Reading a minibinder's interface with a glyoxalase-like protein

The surface this binder covers is a stretch of strands with loops alongside, mixing hydrophobic and charged side chains. It belongs to a glyoxalase-like domain-containing protein from Geodermatophilaceae. The 65-residue binder meets it mainly with its second helix. All structures here are modelled, and every effect on binding is a computed judgment, not a measurement.

Target sequence: MSDVRASPILPVSDLDRALEHYAALGFLTSRWSEDYGFAAWRGLELHLSVHEGHDPLRTASAVFLHVPDPDAVHAQWSAAGIGRDLAPEDKPWHVREGAHIDDDGNLLRYGGPIASPS

Starting binder: SNKMTKEQFKEKFGEDENLFFAEFLKDKYILLLDHGKTKEDMKDFIRENYNFTDKFVDDIVEYIQ

Each round mutates the binder, beginning from the best design so far.

Round 1. Q: E23, in helix 2, forms a salt bridge with target K91 and rests against W93 and R109. Would E23D be expected to hurt the binder's grip? A: No, predicted binding holds steady. Aspartate loses R109 and sits near the target's like-charged E97, but keeps the salt bridge and W93, which may suffice. The starting design stays.

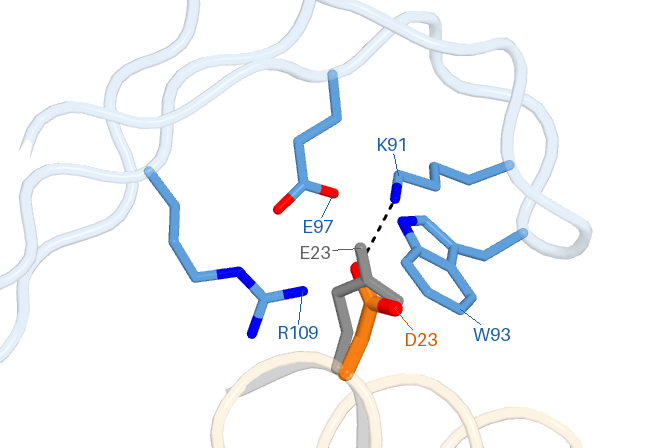
E23D near target K91, W93, E97 and R109, with the old side chain gray, the new one orange and target residues blue. Here and below, any dashes link polar atoms that lie close in one sampled model; the text follows the consensus of the predictions, so the two can differ.

Round 2. Q: In helix 2, D16 has no steady contact, while D27 lies against target L86 and L107, near E97. What is the predicted outcome of D16E with D27L? A: An improvement, and both carry forward. E16 hydrogen-bonds to target H94, and L27 packs against L86, A99, L107 and R109. Longer reach at 16 and a hydrophobic side chain on a largely hydrophobic patch could each contribute.

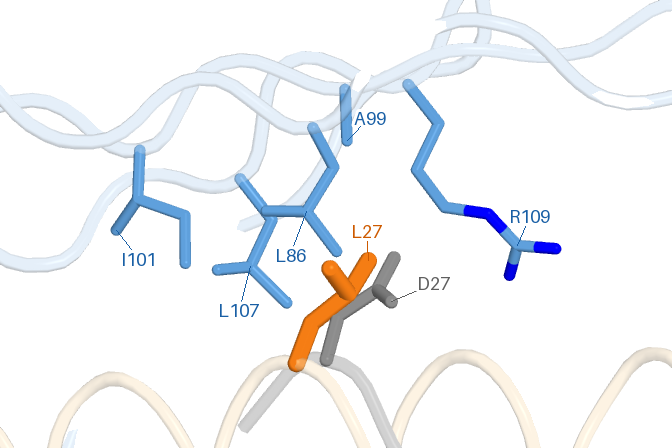
D27L among target L86, A99, I101, L107 and R109.

Round 3. Q: F24, in helix 2, rests on target A60 and L107. Compare F24Q with the best design so far: which should bind more tightly? A: The variant, by prediction, so it is kept. Q24 hydrogen-bonds to target R109, and binder K28 gains a hydrogen bond to the backbone of target L57. These polar contacts apparently outweigh the ring's packing.

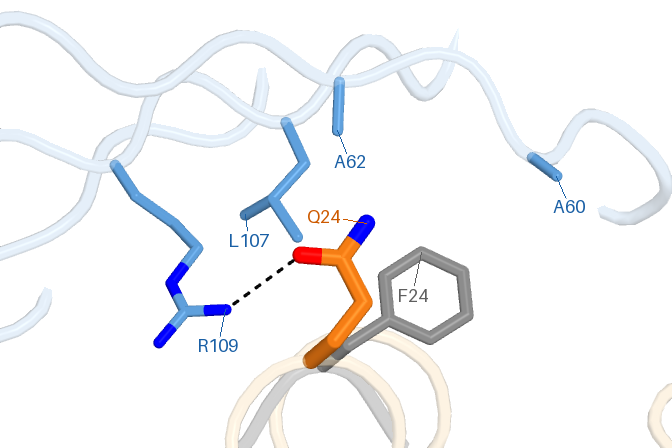
F24Q with target A60, A62, L107 and R109.

Round 4. Q: L32, in helix 2, leans on target L57. Is L32A predicted to outperform the best design so far? A: No, it underperforms badly and is dropped. Alanine hardly reaches L57, and binder K28 loses its hold there too. Leucine's bulk probably helps seat the helix against this loop.

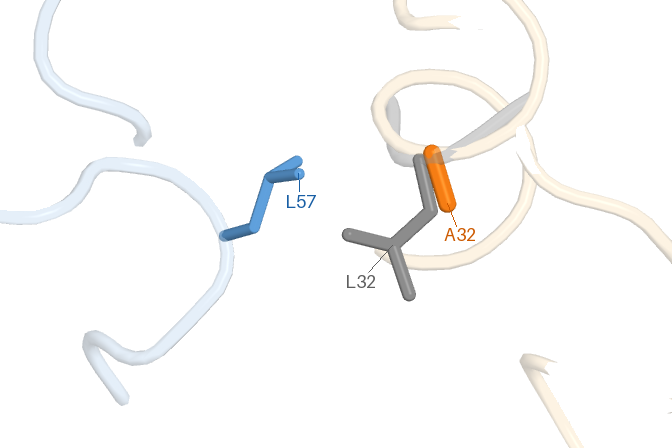
L32A beside target L57.

Round 5. Q: E23 pairs with target K91 and touches W93 and R109, while I30, further along helix 2, lies against target R84. Would E23Q with I30D hurt the modelled grip? A: Yes, it would weaken greatly, and both are discarded. The variant has no reliable placement, so its contacts are unknown. Losing the charge at 23 or the hydrophobic side chain at 30 could be responsible.

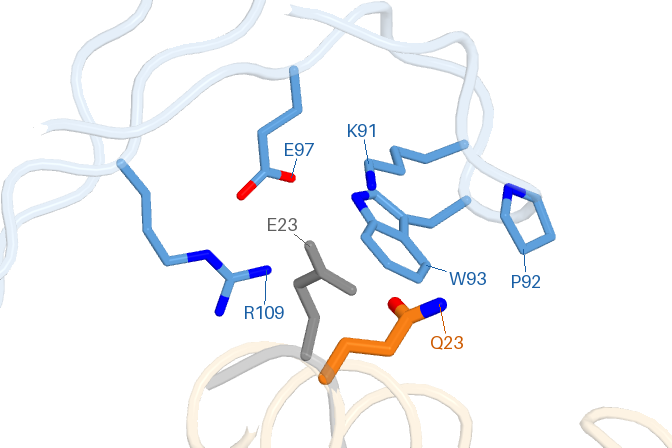
E23Q, laid onto the earlier design's pose, near target K91, P92, W93, E97 and R109.

Round 6. Q: K28, in helix 2, hydrogen-bonds to the target backbone at P56, L57 and T59, and both it and binder H35 touch L57. What is the computed outcome of K28Q with H35V? A: A large reduction, so neither is kept. V35 still meets L57, but Q28 only grazes the loop. The lost hydrogen bonds are a plausible cause, though this pair cannot separate the mutations.

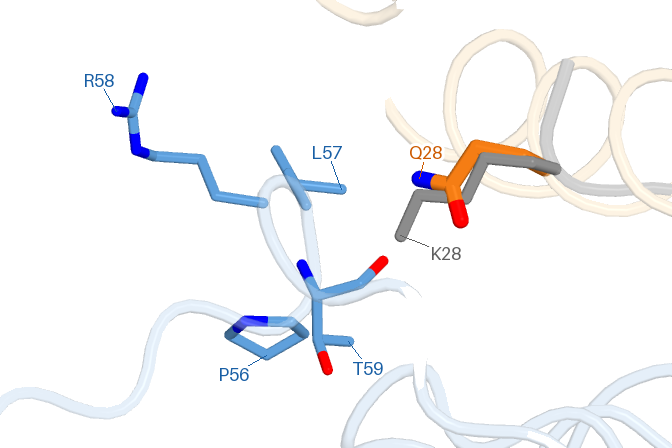
K28Q beside target P56, L57, R58 and T59.

Round 7. Q: E16 hydrogen-bonds to target H94, E23 pairs with K91, and both touch W93. Which should bind more tightly, the E16A and E23K variant or the best design so far? A: The existing design, by a wide predicted margin, and it stays. The variant cannot be placed with confidence. Alanine cannot supply the side-chain hydrogen bond, and lysine could repel target K91 and R109, so either may matter.

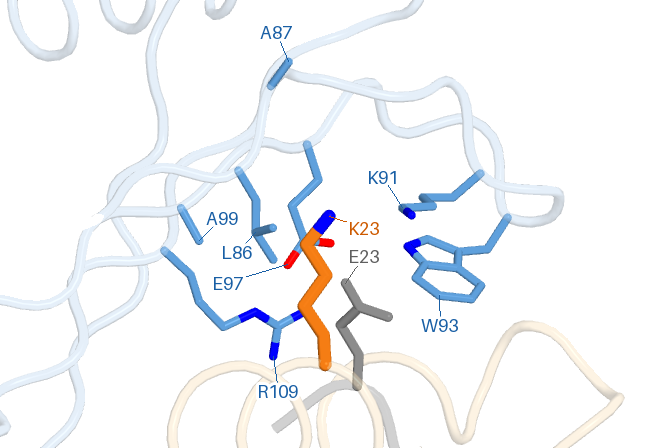
E23K with target L86, A87, K91, W93, E97, A99 and R109.

Round 8. Q: Q24 hydrogen-bonds to target R109, and L27 covers L86, A99, L107 and R109. Does Q24N with L27A outperform the best design so far in the model? A: No, it underperforms and is set aside. N24 keeps the hydrogen bond and touches L107, while A27 retains only L107. That suggests an underfilled hydrophobic patch, although Q24N may share the blame.

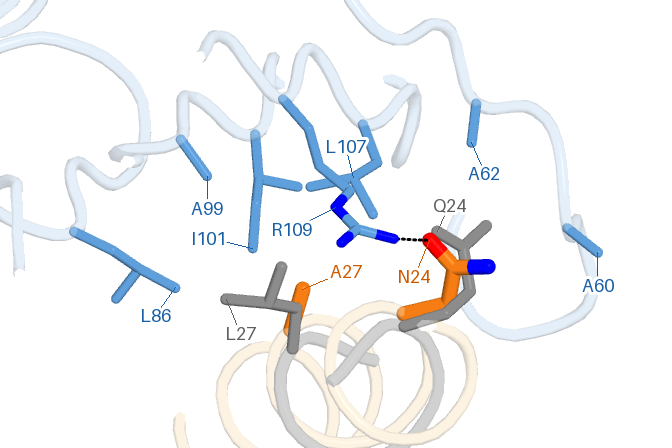
Q24N and L27A with target A60, A62, L86, A99, I101, L107 and R109.

Round 9. Q: F20, in helix 2, packs against target F64, W93 and R109, and its backbone hydrogen-bonds to R109. E48, in helix 3, forms a salt bridge with target R58. Would F20L with E48K be expected to hurt binding? A: Yes, severely, and both are dropped. L20 keeps only W93, and K48 puts a positive charge beside R58. Lost contacts and repulsion may both contribute.

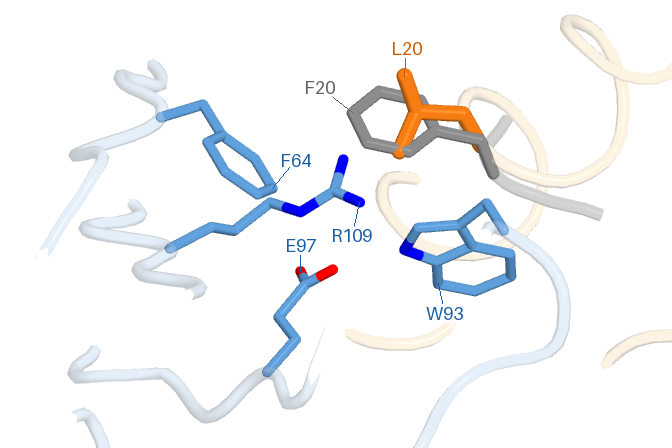
F20L near target F64, W93, E97 and R109.

Round 10. Q: L31, in helix 2, touches target L57 and I101. What is the predicted outcome of L31F? A: An improvement, which carries forward. The ring keeps those contacts and adds target P56 and G105, probably filling the space between loop and strands more completely.

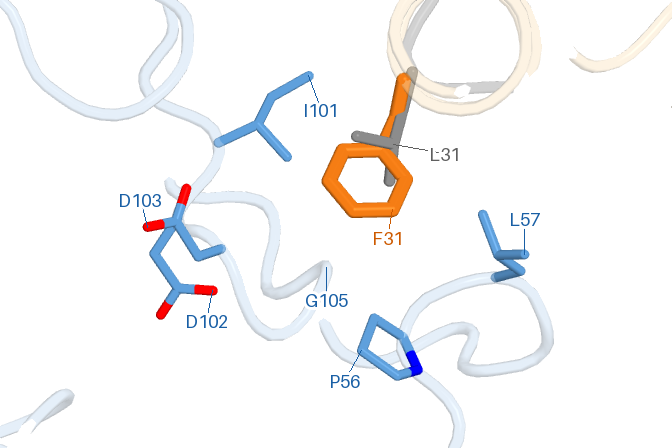
L31F among target P56, L57, I101, D102, D103 and G105.

Round 11. Q: E17, in helix 2, makes no lasting contact with the target. Between E17H and the best design so far, which should bind more tightly? A: The existing design is predicted to, so E17 stays. Histidine makes no lasting contact either, and although binder Q24 now touches target L107, the contacts do not explain the decline.

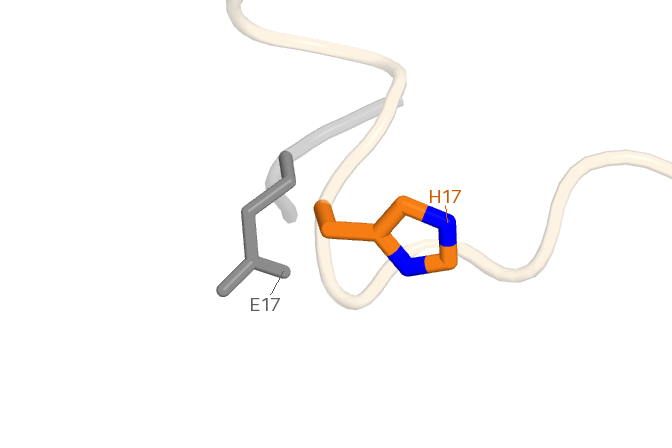
E17H, with no target residue close enough to draw.

Round 12. Q: N18, in helix 2, has no steady contact, and K37, in the following loop, just brushes target L57. Is N18Y with K37Q predicted to outperform the best design so far? A: Yes, it does, and both are kept. Q37 settles against L57, perhaps because a neutral side chain suits that hydrophobic neighbour. Y18 has no steady contact, but an indirect contribution remains possible.

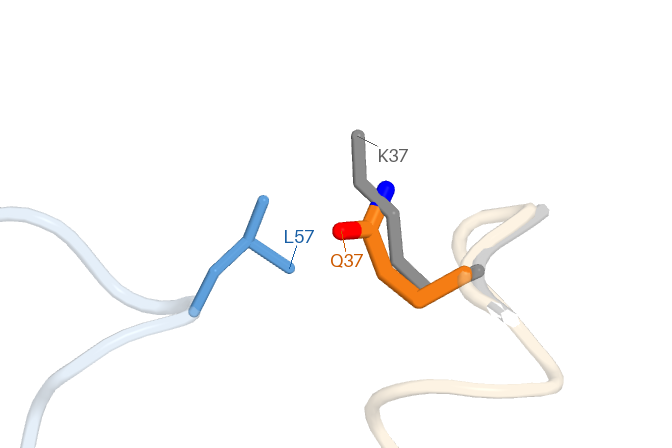
K37Q beside target L57.

Round 13. Q: K28 hydrogen-bonds to the backbone of target P56, L57 and T59, and E48 pairs with R58. Would K28A with E48R hurt the modelled grip? A: Yes, sharply, so both are discarded. A28 only skims target L107, R48 lies against the like-charged R58, and binder Q24 loses its hydrogen bond to R109. Either mutation could loosen the hold on the loop.

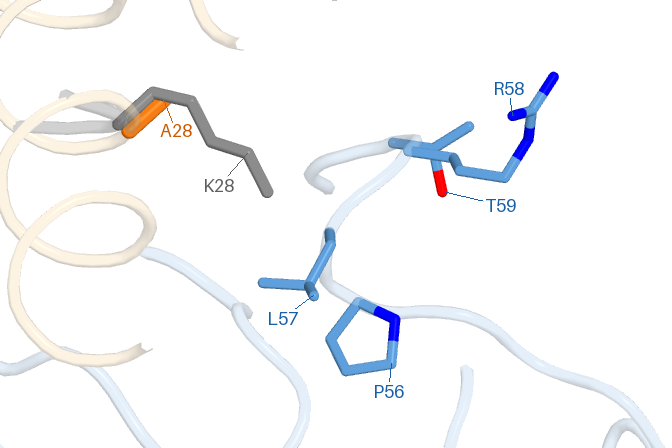
K28A near target P56, L57, R58 and T59.

Round 14. Q: K28 still holds that same stretch of target backbone. What is the computed outcome of K28L alone? A: A large reduction, and lysine stays. Leucine packs against target L107 but cannot hydrogen-bond through its side chain. Together with rounds 6 and 13, this suggests the loop needs lysine's long reach and charged, hydrogen-donating tip.

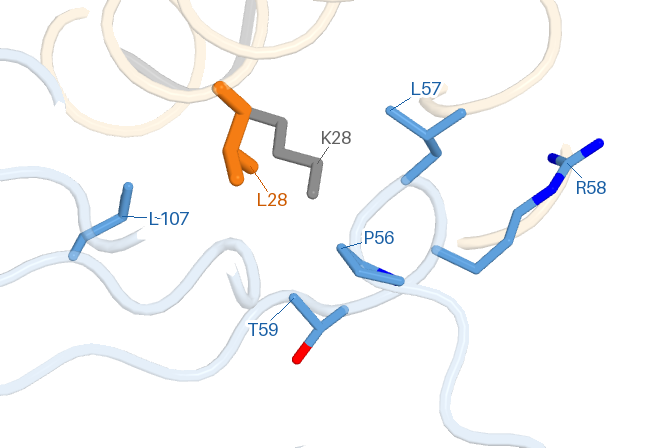
K28L with target P56, L57, R58, T59 and L107.

Round 15. Q: F20 contacts target F64, W93 and R109, while F31 covers P56, L57, I101 and G105. Which should bind more tightly, F20T with F31Y or the best design so far? A: Neither; the predictions look equivalent, so the design is unchanged. T20 loses packing on F64 and R109, but keeps W93 and the backbone bond and adds another hydrogen bond to R109. Y31 preserves the ring's contacts and hydrogen-bonds to the backbone of target D103. The new bonds may offset the lost packing.

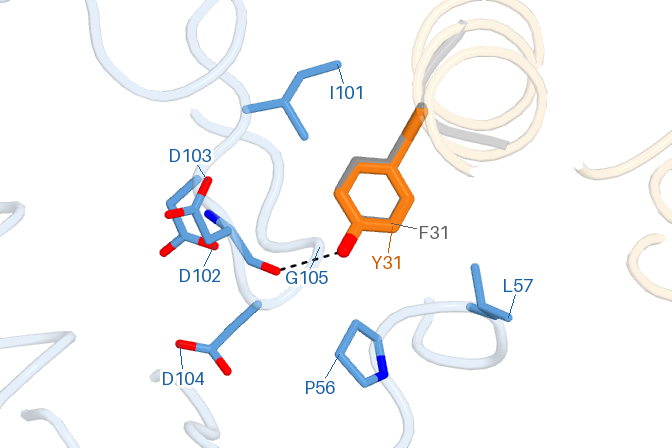
F31Y among target P56, L57, I101, D102, D103, D104 and G105.

Round 16. Q: Q37, in the binder's loop, rests on target L57. Is Q37V predicted to outperform the best design so far? A: No, it underperforms and is dropped. Valine scarcely touches L57, probably because it is too short, so being hydrophobic seems insufficient here.

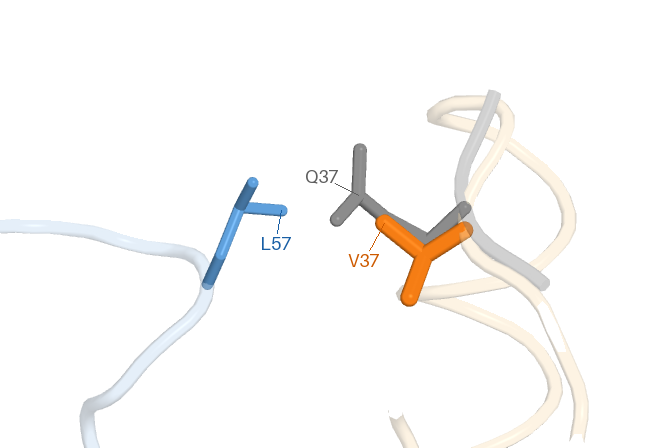
Q37V beside target L57.

The best design overall comes from round 12 and carries D16E, N18Y, F24Q, D27L, L31F and K37Q. Its interface is modelled with confidence, and it is predicted to bind far better than the start.

Final binder: SNKMTKEQFKEKFGEEEYLFFAEQLKLKYIFLLDHGQTKEDMKDFIRENYNFTDKFVDDIVEYIQ

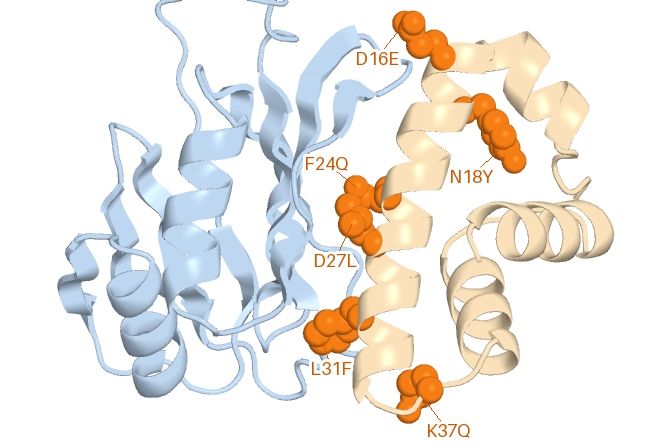
The final complex, with the target pale blue, the binder pale orange and side chains that differ from the start as orange spheres.

What does this target want? The predictions favor a firm hold on its P56 to T59 loop: lysine at binder position 28 for the backbone, an aromatic ring at 31, and leucine at 32 and glutamine at 37 against L57. On the strands, they favor glutamine at 24 for target R109 and, from paired mutations, leucine at 27 for the L86, A99 and L107 patch. Binder position 20 lies against target W93 and R109 as phenylalanine, though threonine is tolerated alongside Y31.

Around this core, the favored design sets acidic binder residues against polar target partners: E16 with H94, E23 (or aspartate) with K91, the unvaried D34 with R84, and E48 with R58. The predictions argue against replacing K28, shortening the side chains at 32 or 37, and histidine at 17. Less directly, since these changes come only in pairs, they discourage alanine at 27 and positive charges at 23 or 48.